Side-chain changes in a minibinder against the addiction module antidote protein

The target is the addiction module antidote protein: MPIETAPFDAADYLGTPEAQAEYLAAALETGDTADITRALGTLSRARGMSRVAEEAGISRVGLYKAVSENGDPRLSTLLGVARALGLRLTVLPAE

The starting binder is: SKERKKLFRIAIFLLSNFAKNVKKKGKDEAMKILKKRAAKSEVGKKDPALFADFLKKHSDWINSQ

Co-folded model of the target and the binder:
């Protein structure tokens, strides 16, 4: 009997603030800017791009660029988007 | 448990990254990146069976990319 499998959609797993925070943390752990901005993009689209832009205090075009693979947001933009997503960034010592 | 939930969320990120890398870099390169990042990740180090089971759940989708 074949093993049942399912299509993958990250949104199916990101319905709680805890899952969203851990998803972004995993991206931050890579240290790769493109991974980080793509993760912010995924979370922003799930919440609504216009809403996130408004709450972060930037234009919708600015948000789109900031969270694209090629984005390089200012620190203030990064923090504003995180707050709009209901997330707070913090640090731990490196191992 | 909290630890398994955290490791599971790392697995979700890794597969989501694979999906985007297929679109940008092609499946072969995306698979290389997935394997490399999984091996370095906390889920790959602490609970590789959890990661393997997660990939197995989505294996038809992965293979179709």

All structures and outcomes here are computed predictions, not measurements.

What happens when K24E reverses a charge on the binder's first helix? The design ranks about the same, so the starting sequence stays. The lysine forms a salt bridge with target E69, whereas the glutamate sits near that like charge but pairs with target R38. Binder N17 also moves its hydrogen bond from target D35 to R38, and these exchanges may roughly cancel.

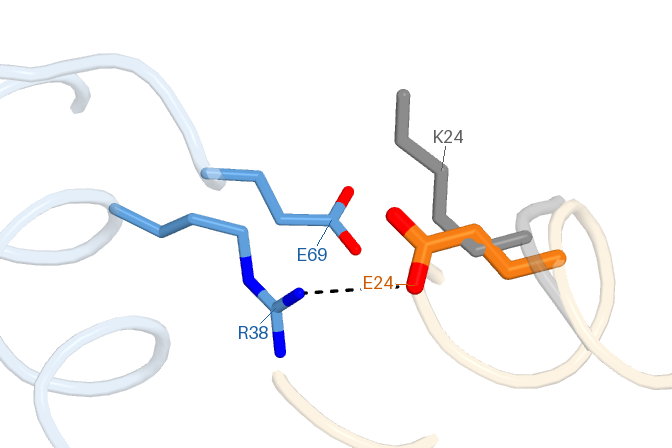
Binder change K24E beside target R38 and E69, with the old side chain gray, the new one orange and target residues blue. Throughout, dashed lines are the polar contacts of just the one model drawn; the discussion ignores those that don't recur across predictions.

Does K56R, in the fourth helix, make a difference? The ranking hardly moves, and the change is set aside. The lysine only grazes target T5, while the arginine rests against target I3, a contact that seems to be worth little.

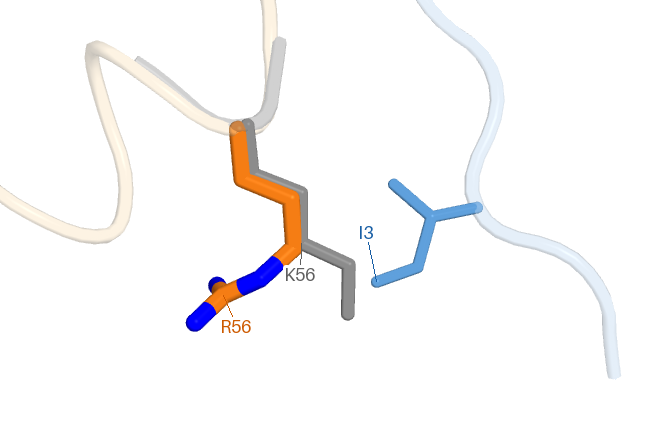
Binder change K56R with target I3.

How does a much larger side chain fare with I10W, in the first helix? It scores level with the start and is not kept. The isoleucine just brushes target A26; the tryptophan lies against target A26, E29 and T30 and hydrogen-bonds to E29. Binder R37, however, loses its salt bridge to target D32, which may offset the added surface.

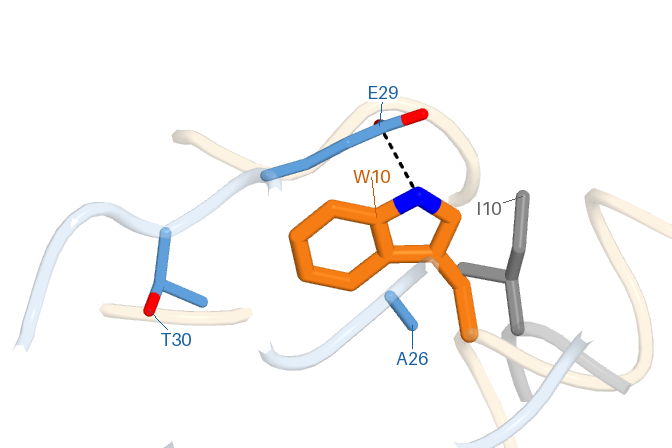
Binder change I10W with target A26, E29 and T30.

What comes of removing the neighboring charge with R9M? The modelled interface improves, making this the best design so far. The methionine keeps the arginine's contacts with target A19 and E22 and also reaches Y23. A nonpolar chain probably suits this patch of target helix, with its alanine and aromatic ring, better than a charged one.

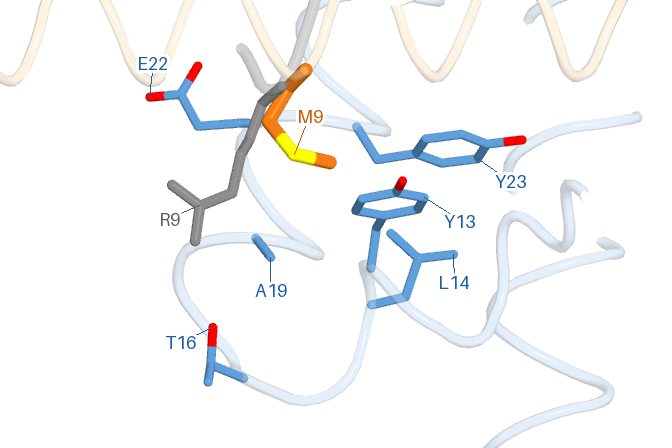
Binder change R9M among target residues including A19, E22 and Y23.

What does methionine do in the fourth helix, as H58M? It brings a large predicted loss. The histidine hydrogen-bonds to the target backbone at A6 and P7 and to target Y13, while nestling against A6, F8 and Y13. The methionine holds no lasting contact, and binder F54 and K56 lose their target contacts too. The polar ring appears to anchor this helix to the target's loop.

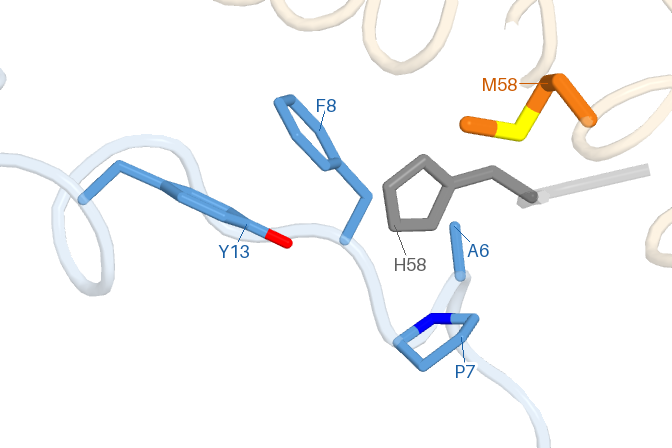
Binder change H58M with target A6, P7, F8 and Y13.

Where does K6W, early in the first helix, rank? It comes out about even with the best design so far and is left behind. The lysine touches target E22, the tryptophan adds A25 and A26, and binder M9 now meets target L14. The contacts do not explain why this wider footprint brings no gain.

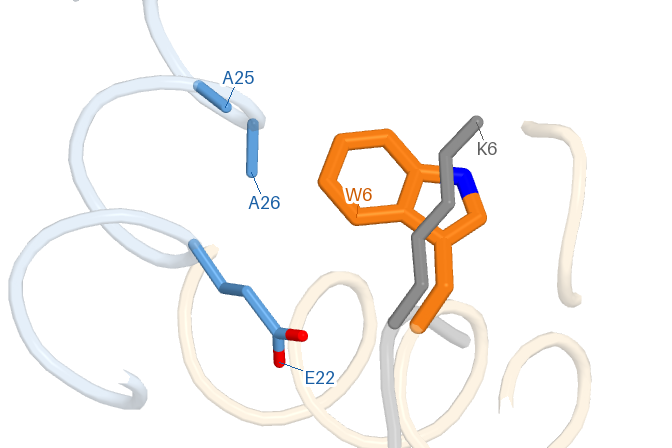
Binder change K6W with target E22, A25 and A26.

What follows when R37F puts an aromatic ring in the second helix? The change is predicted to destabilize the complex. The arginine forms salt bridges with target D32 and D35, whereas the phenylalanine finds no steady partner. This acidic patch seems to call for a positive charge.

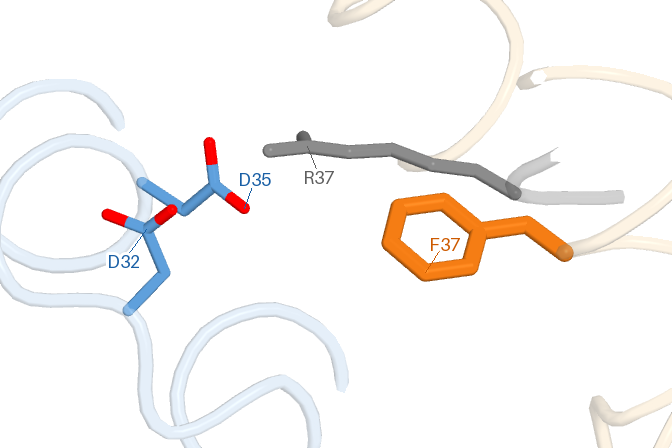
Binder change R37F with target D32 and D35.

How does exchanging one ring for another with H58W turn out? It ranks worse than the best design so far. The tryptophan still touches target F8 but makes none of the histidine's hydrogen bonds, and binder F54 and K56 again lose their contacts. The surviving aromatic contact may be why the loss is smaller than with methionine.

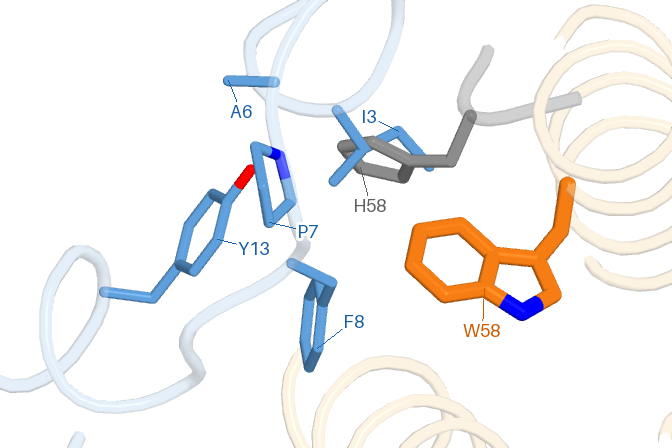
Binder change H58W with target I3, A6, P7, F8 and Y13.

What is the effect of S16M, in the middle of the first helix? The modelled interface deteriorates. The serine touches target F8 and hydrogen-bonds to target Y23. The methionine contacts both, plus A10, but gives up the bond, while binder M9 and I12 lose target Y23 and I12 also loses target A10. The longer chain probably crowds its neighbors away.

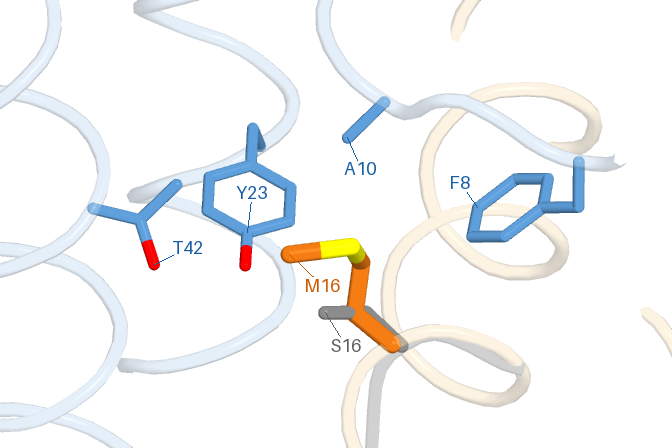
Binder change S16M with target F8, A10, Y23 and T42.

What happens when two fourth-helix aromatics change together in F54W+W61L? The pair scores below the best design so far. Binder position 54 keeps target Y13 but loses F8, and position 61 leaves target P7 and F8 for T5. Binder Q65 picks up target P7, but binder S16 loses target F8, K56 loses target I3, and K57 loses its backbone hydrogen bond to target A6. Uncovering target F8 is a plausible cause, though neither change can be blamed alone.

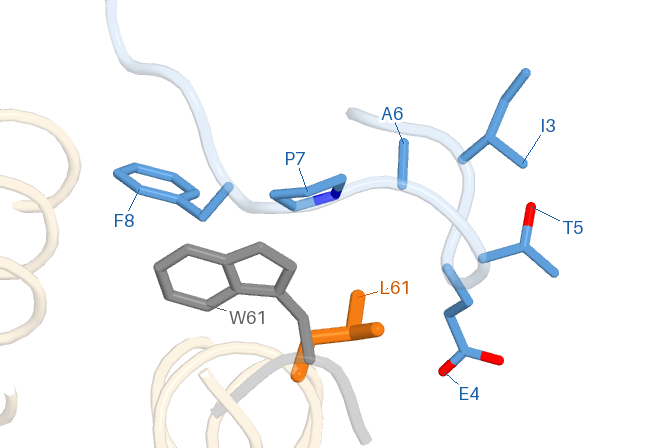
Binder change W61L beside the target stretch from I3 to F8.

Does K57Y, in the same helix, shift the ranking? It makes no appreciable difference, and the lysine stays. The tyrosine trades a hydrogen bond to target Y13 for contact with target A6, and the bond between the two backbones at A6 survives. That bond needs no particular side chain, which may explain the tolerance.

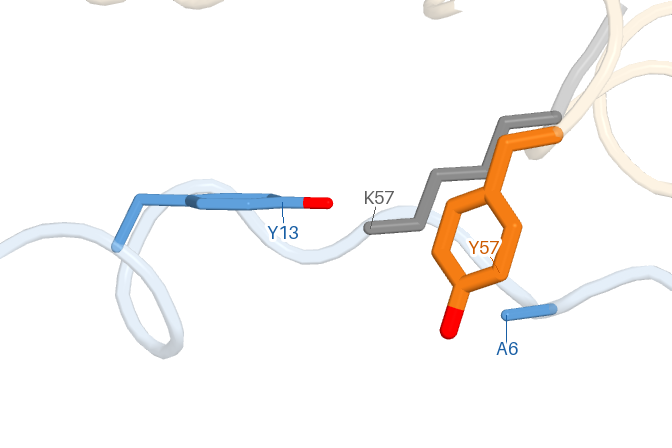
Binder change K57Y with target A6 and Y13.

How does the binder respond to F8I in its first helix? The result is a predicted loss. Binder F8 leans on target Y13, while the isoleucine makes no persistent contact. The shorter, branched chain presumably cannot reach the tyrosine ring.

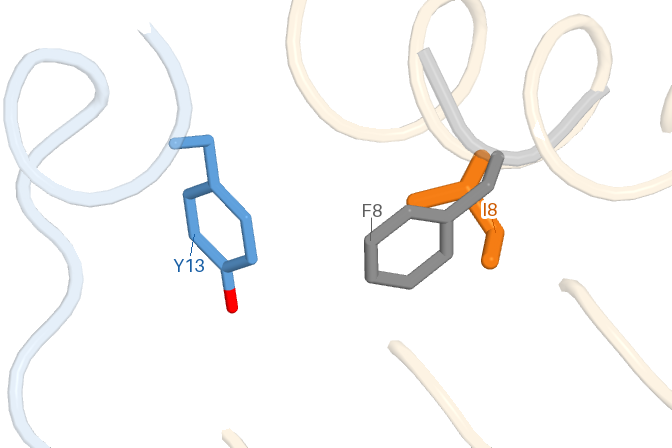
Binder change F8I with target Y13.

What about K20H, farther along that helix? It is predicted to stabilize the complex and is carried forward with R9M. Both side chains lie against target R38, but the histidine also hydrogen-bonds to target E69. Besides adding that bond, a largely neutral ring is probably a more comfortable neighbor for arginine than a positive lysine is.

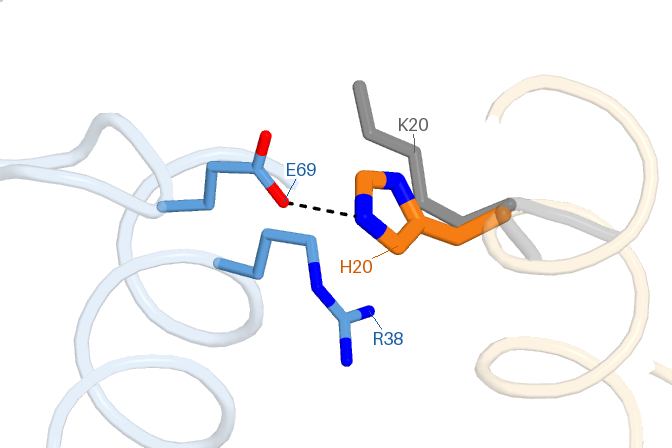
Binder change K20H with target R38 and E69.

What do two nonpolar swaps in the first helix, M9L+I12V, produce? They give a predicted gain, and both join the best design so far. The leucine keeps target A19 and E22 but lets go of Y23. The valine retains the isoleucine's contacts with target F8, A10, Y13 and Y23, and binder H20 now also rests on target E69. More compact side chains may let the helix settle better, but the contacts give no clear reason, and the credit cannot be divided.

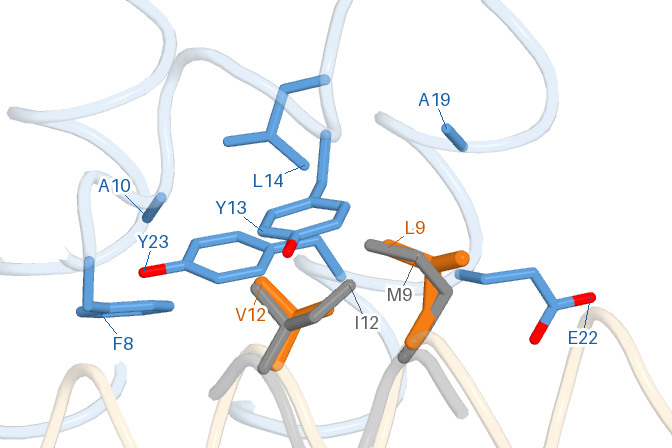
Binder changes M9L+I12V among target residues including F8, A10, Y13, A19, E22 and Y23.

What does W61I do to the fourth helix's part in the interface? The design ranks worse. The tryptophan covers target P7 and F8, whereas the isoleucine has no stable contact. Binder V12 also loses target F8, and binder K57 loses its hydrogen bonds to target A6 and Y13. A broad ring seems to hold the target's loop in place, consistent with the earlier pair that included W61L.

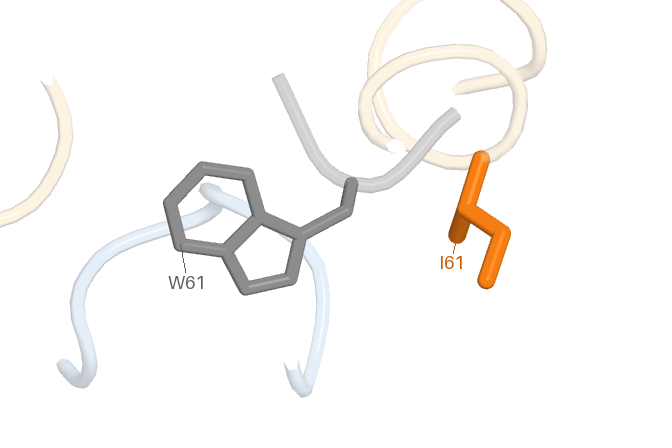
Binder change W61I, with the old binder laid onto the new pose and no target residue near enough to draw.

How does tryptophan fare in the first helix as L9W? It scores far below the best design so far. It keeps the leucine's contacts with target A19 and E22 and adds Y13, but binder V12 loses target F8 and binder H20 no longer rests on target E69. Since methionine and leucine both fit here, the bulky ring probably pushes the helix out of position.

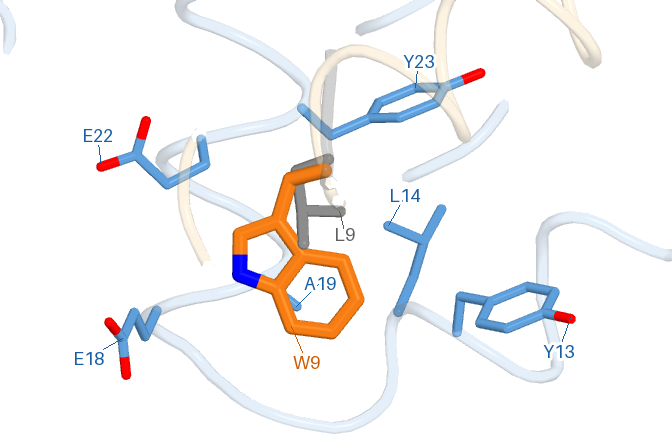
Binder change L9W among target residues including Y13, A19 and E22.

What happens when V12K introduces a charge one turn away? The modelled interface deteriorates sharply, and the binder can no longer be placed reliably on the target. The valine sits among target F8, A10, Y13 and Y23. Burying a long, charged side chain in this largely aromatic pocket is likely to be very costly.

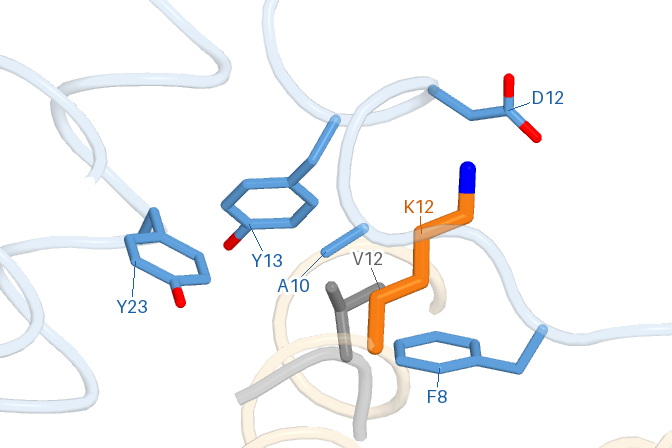
Binder change V12K with target F8, A10, D12, Y13 and Y23.

And if both positions become aromatic, with L9W+V12Y? The design ranks far worse, and its placement is too uncertain to assign contacts. L9W already causes a large predicted loss alone, so the size of the tyrosine's effect is unclear. That single change still leaves a defined complex, however, which suggests that tyrosine overfills the pocket valine occupies.

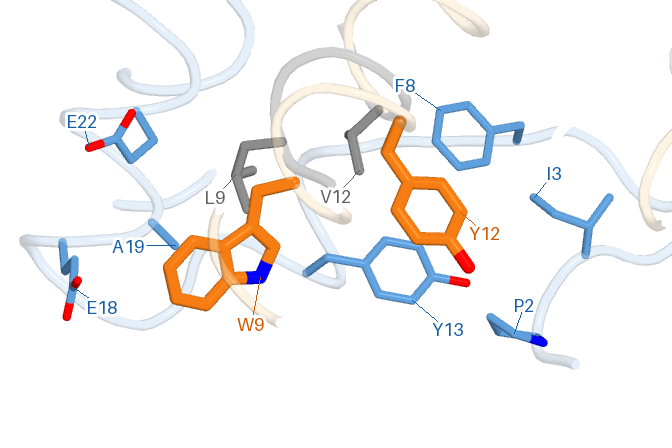
Binder changes L9W+V12Y with target residues including F8, Y13, A19 and E22.

What does an acid do in the first helix, as N17E? The ranking is essentially unchanged, and the asparagine stays. Its hydrogen bond to target D35 gives way to two neighboring negative charges. Binder H20 stops resting on target E69, and binder K57 and H58 lose their bonds to the backbone of target A6. These contacts do not account for the even outcome.

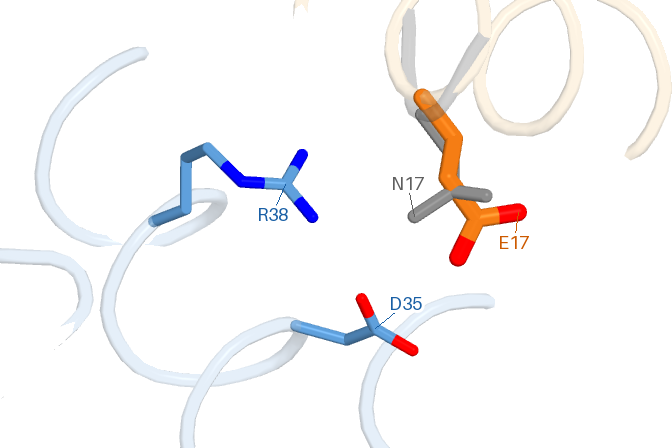
Binder change N17E with target D35 and R38.

The best design overall carries R9L+I12V+K20H, ranks far better than the start and has a confidently predicted interface: SKERKKLFLIAVFLLSNFAHNVKKKGKDEAMKILKKRAAKSEVGKKDPALFADFLKKHSDWINSQ

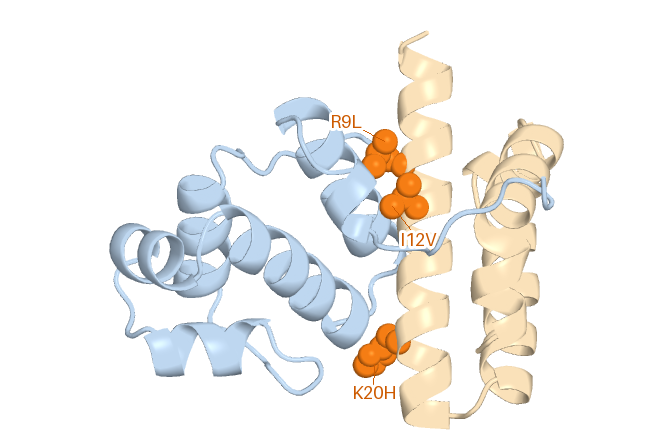
The whole final complex, with the target pale blue, the binder pale orange and the side chains that differ from the start as orange spheres.

The predictions favor a binder that surrounds target F8, Y13 and Y23 with closely fitted side chains. On the binder's first helix, that means an aromatic ring at position 8, a medium nonpolar residue such as leucine or methionine at 9, a compact branched one at 12, and a small hydrogen-bonding residue at 16. Binder F13 and L15 add to this surface, though no trial varies them.

Along the target loop from T5 to F8, the predictions favor histidine at binder position 58 for its hydrogen bonds and tryptophan at 61 for its breadth, with binder F54 lying against target F8 and Y13. Among the polar contacts, they favor arginine at binder position 37, facing target D32 and D35, and histidine over lysine at 20, beside target R38 and E69.

The changes tried at binder positions 6, 10, 17, 24, 56 and 57 matter little, even when they add contacts. What the predictions disfavor is bulk at 9 or 16, a charge and probably a large ring at 12, and giving up the binder's F8, R37, H58 or W61.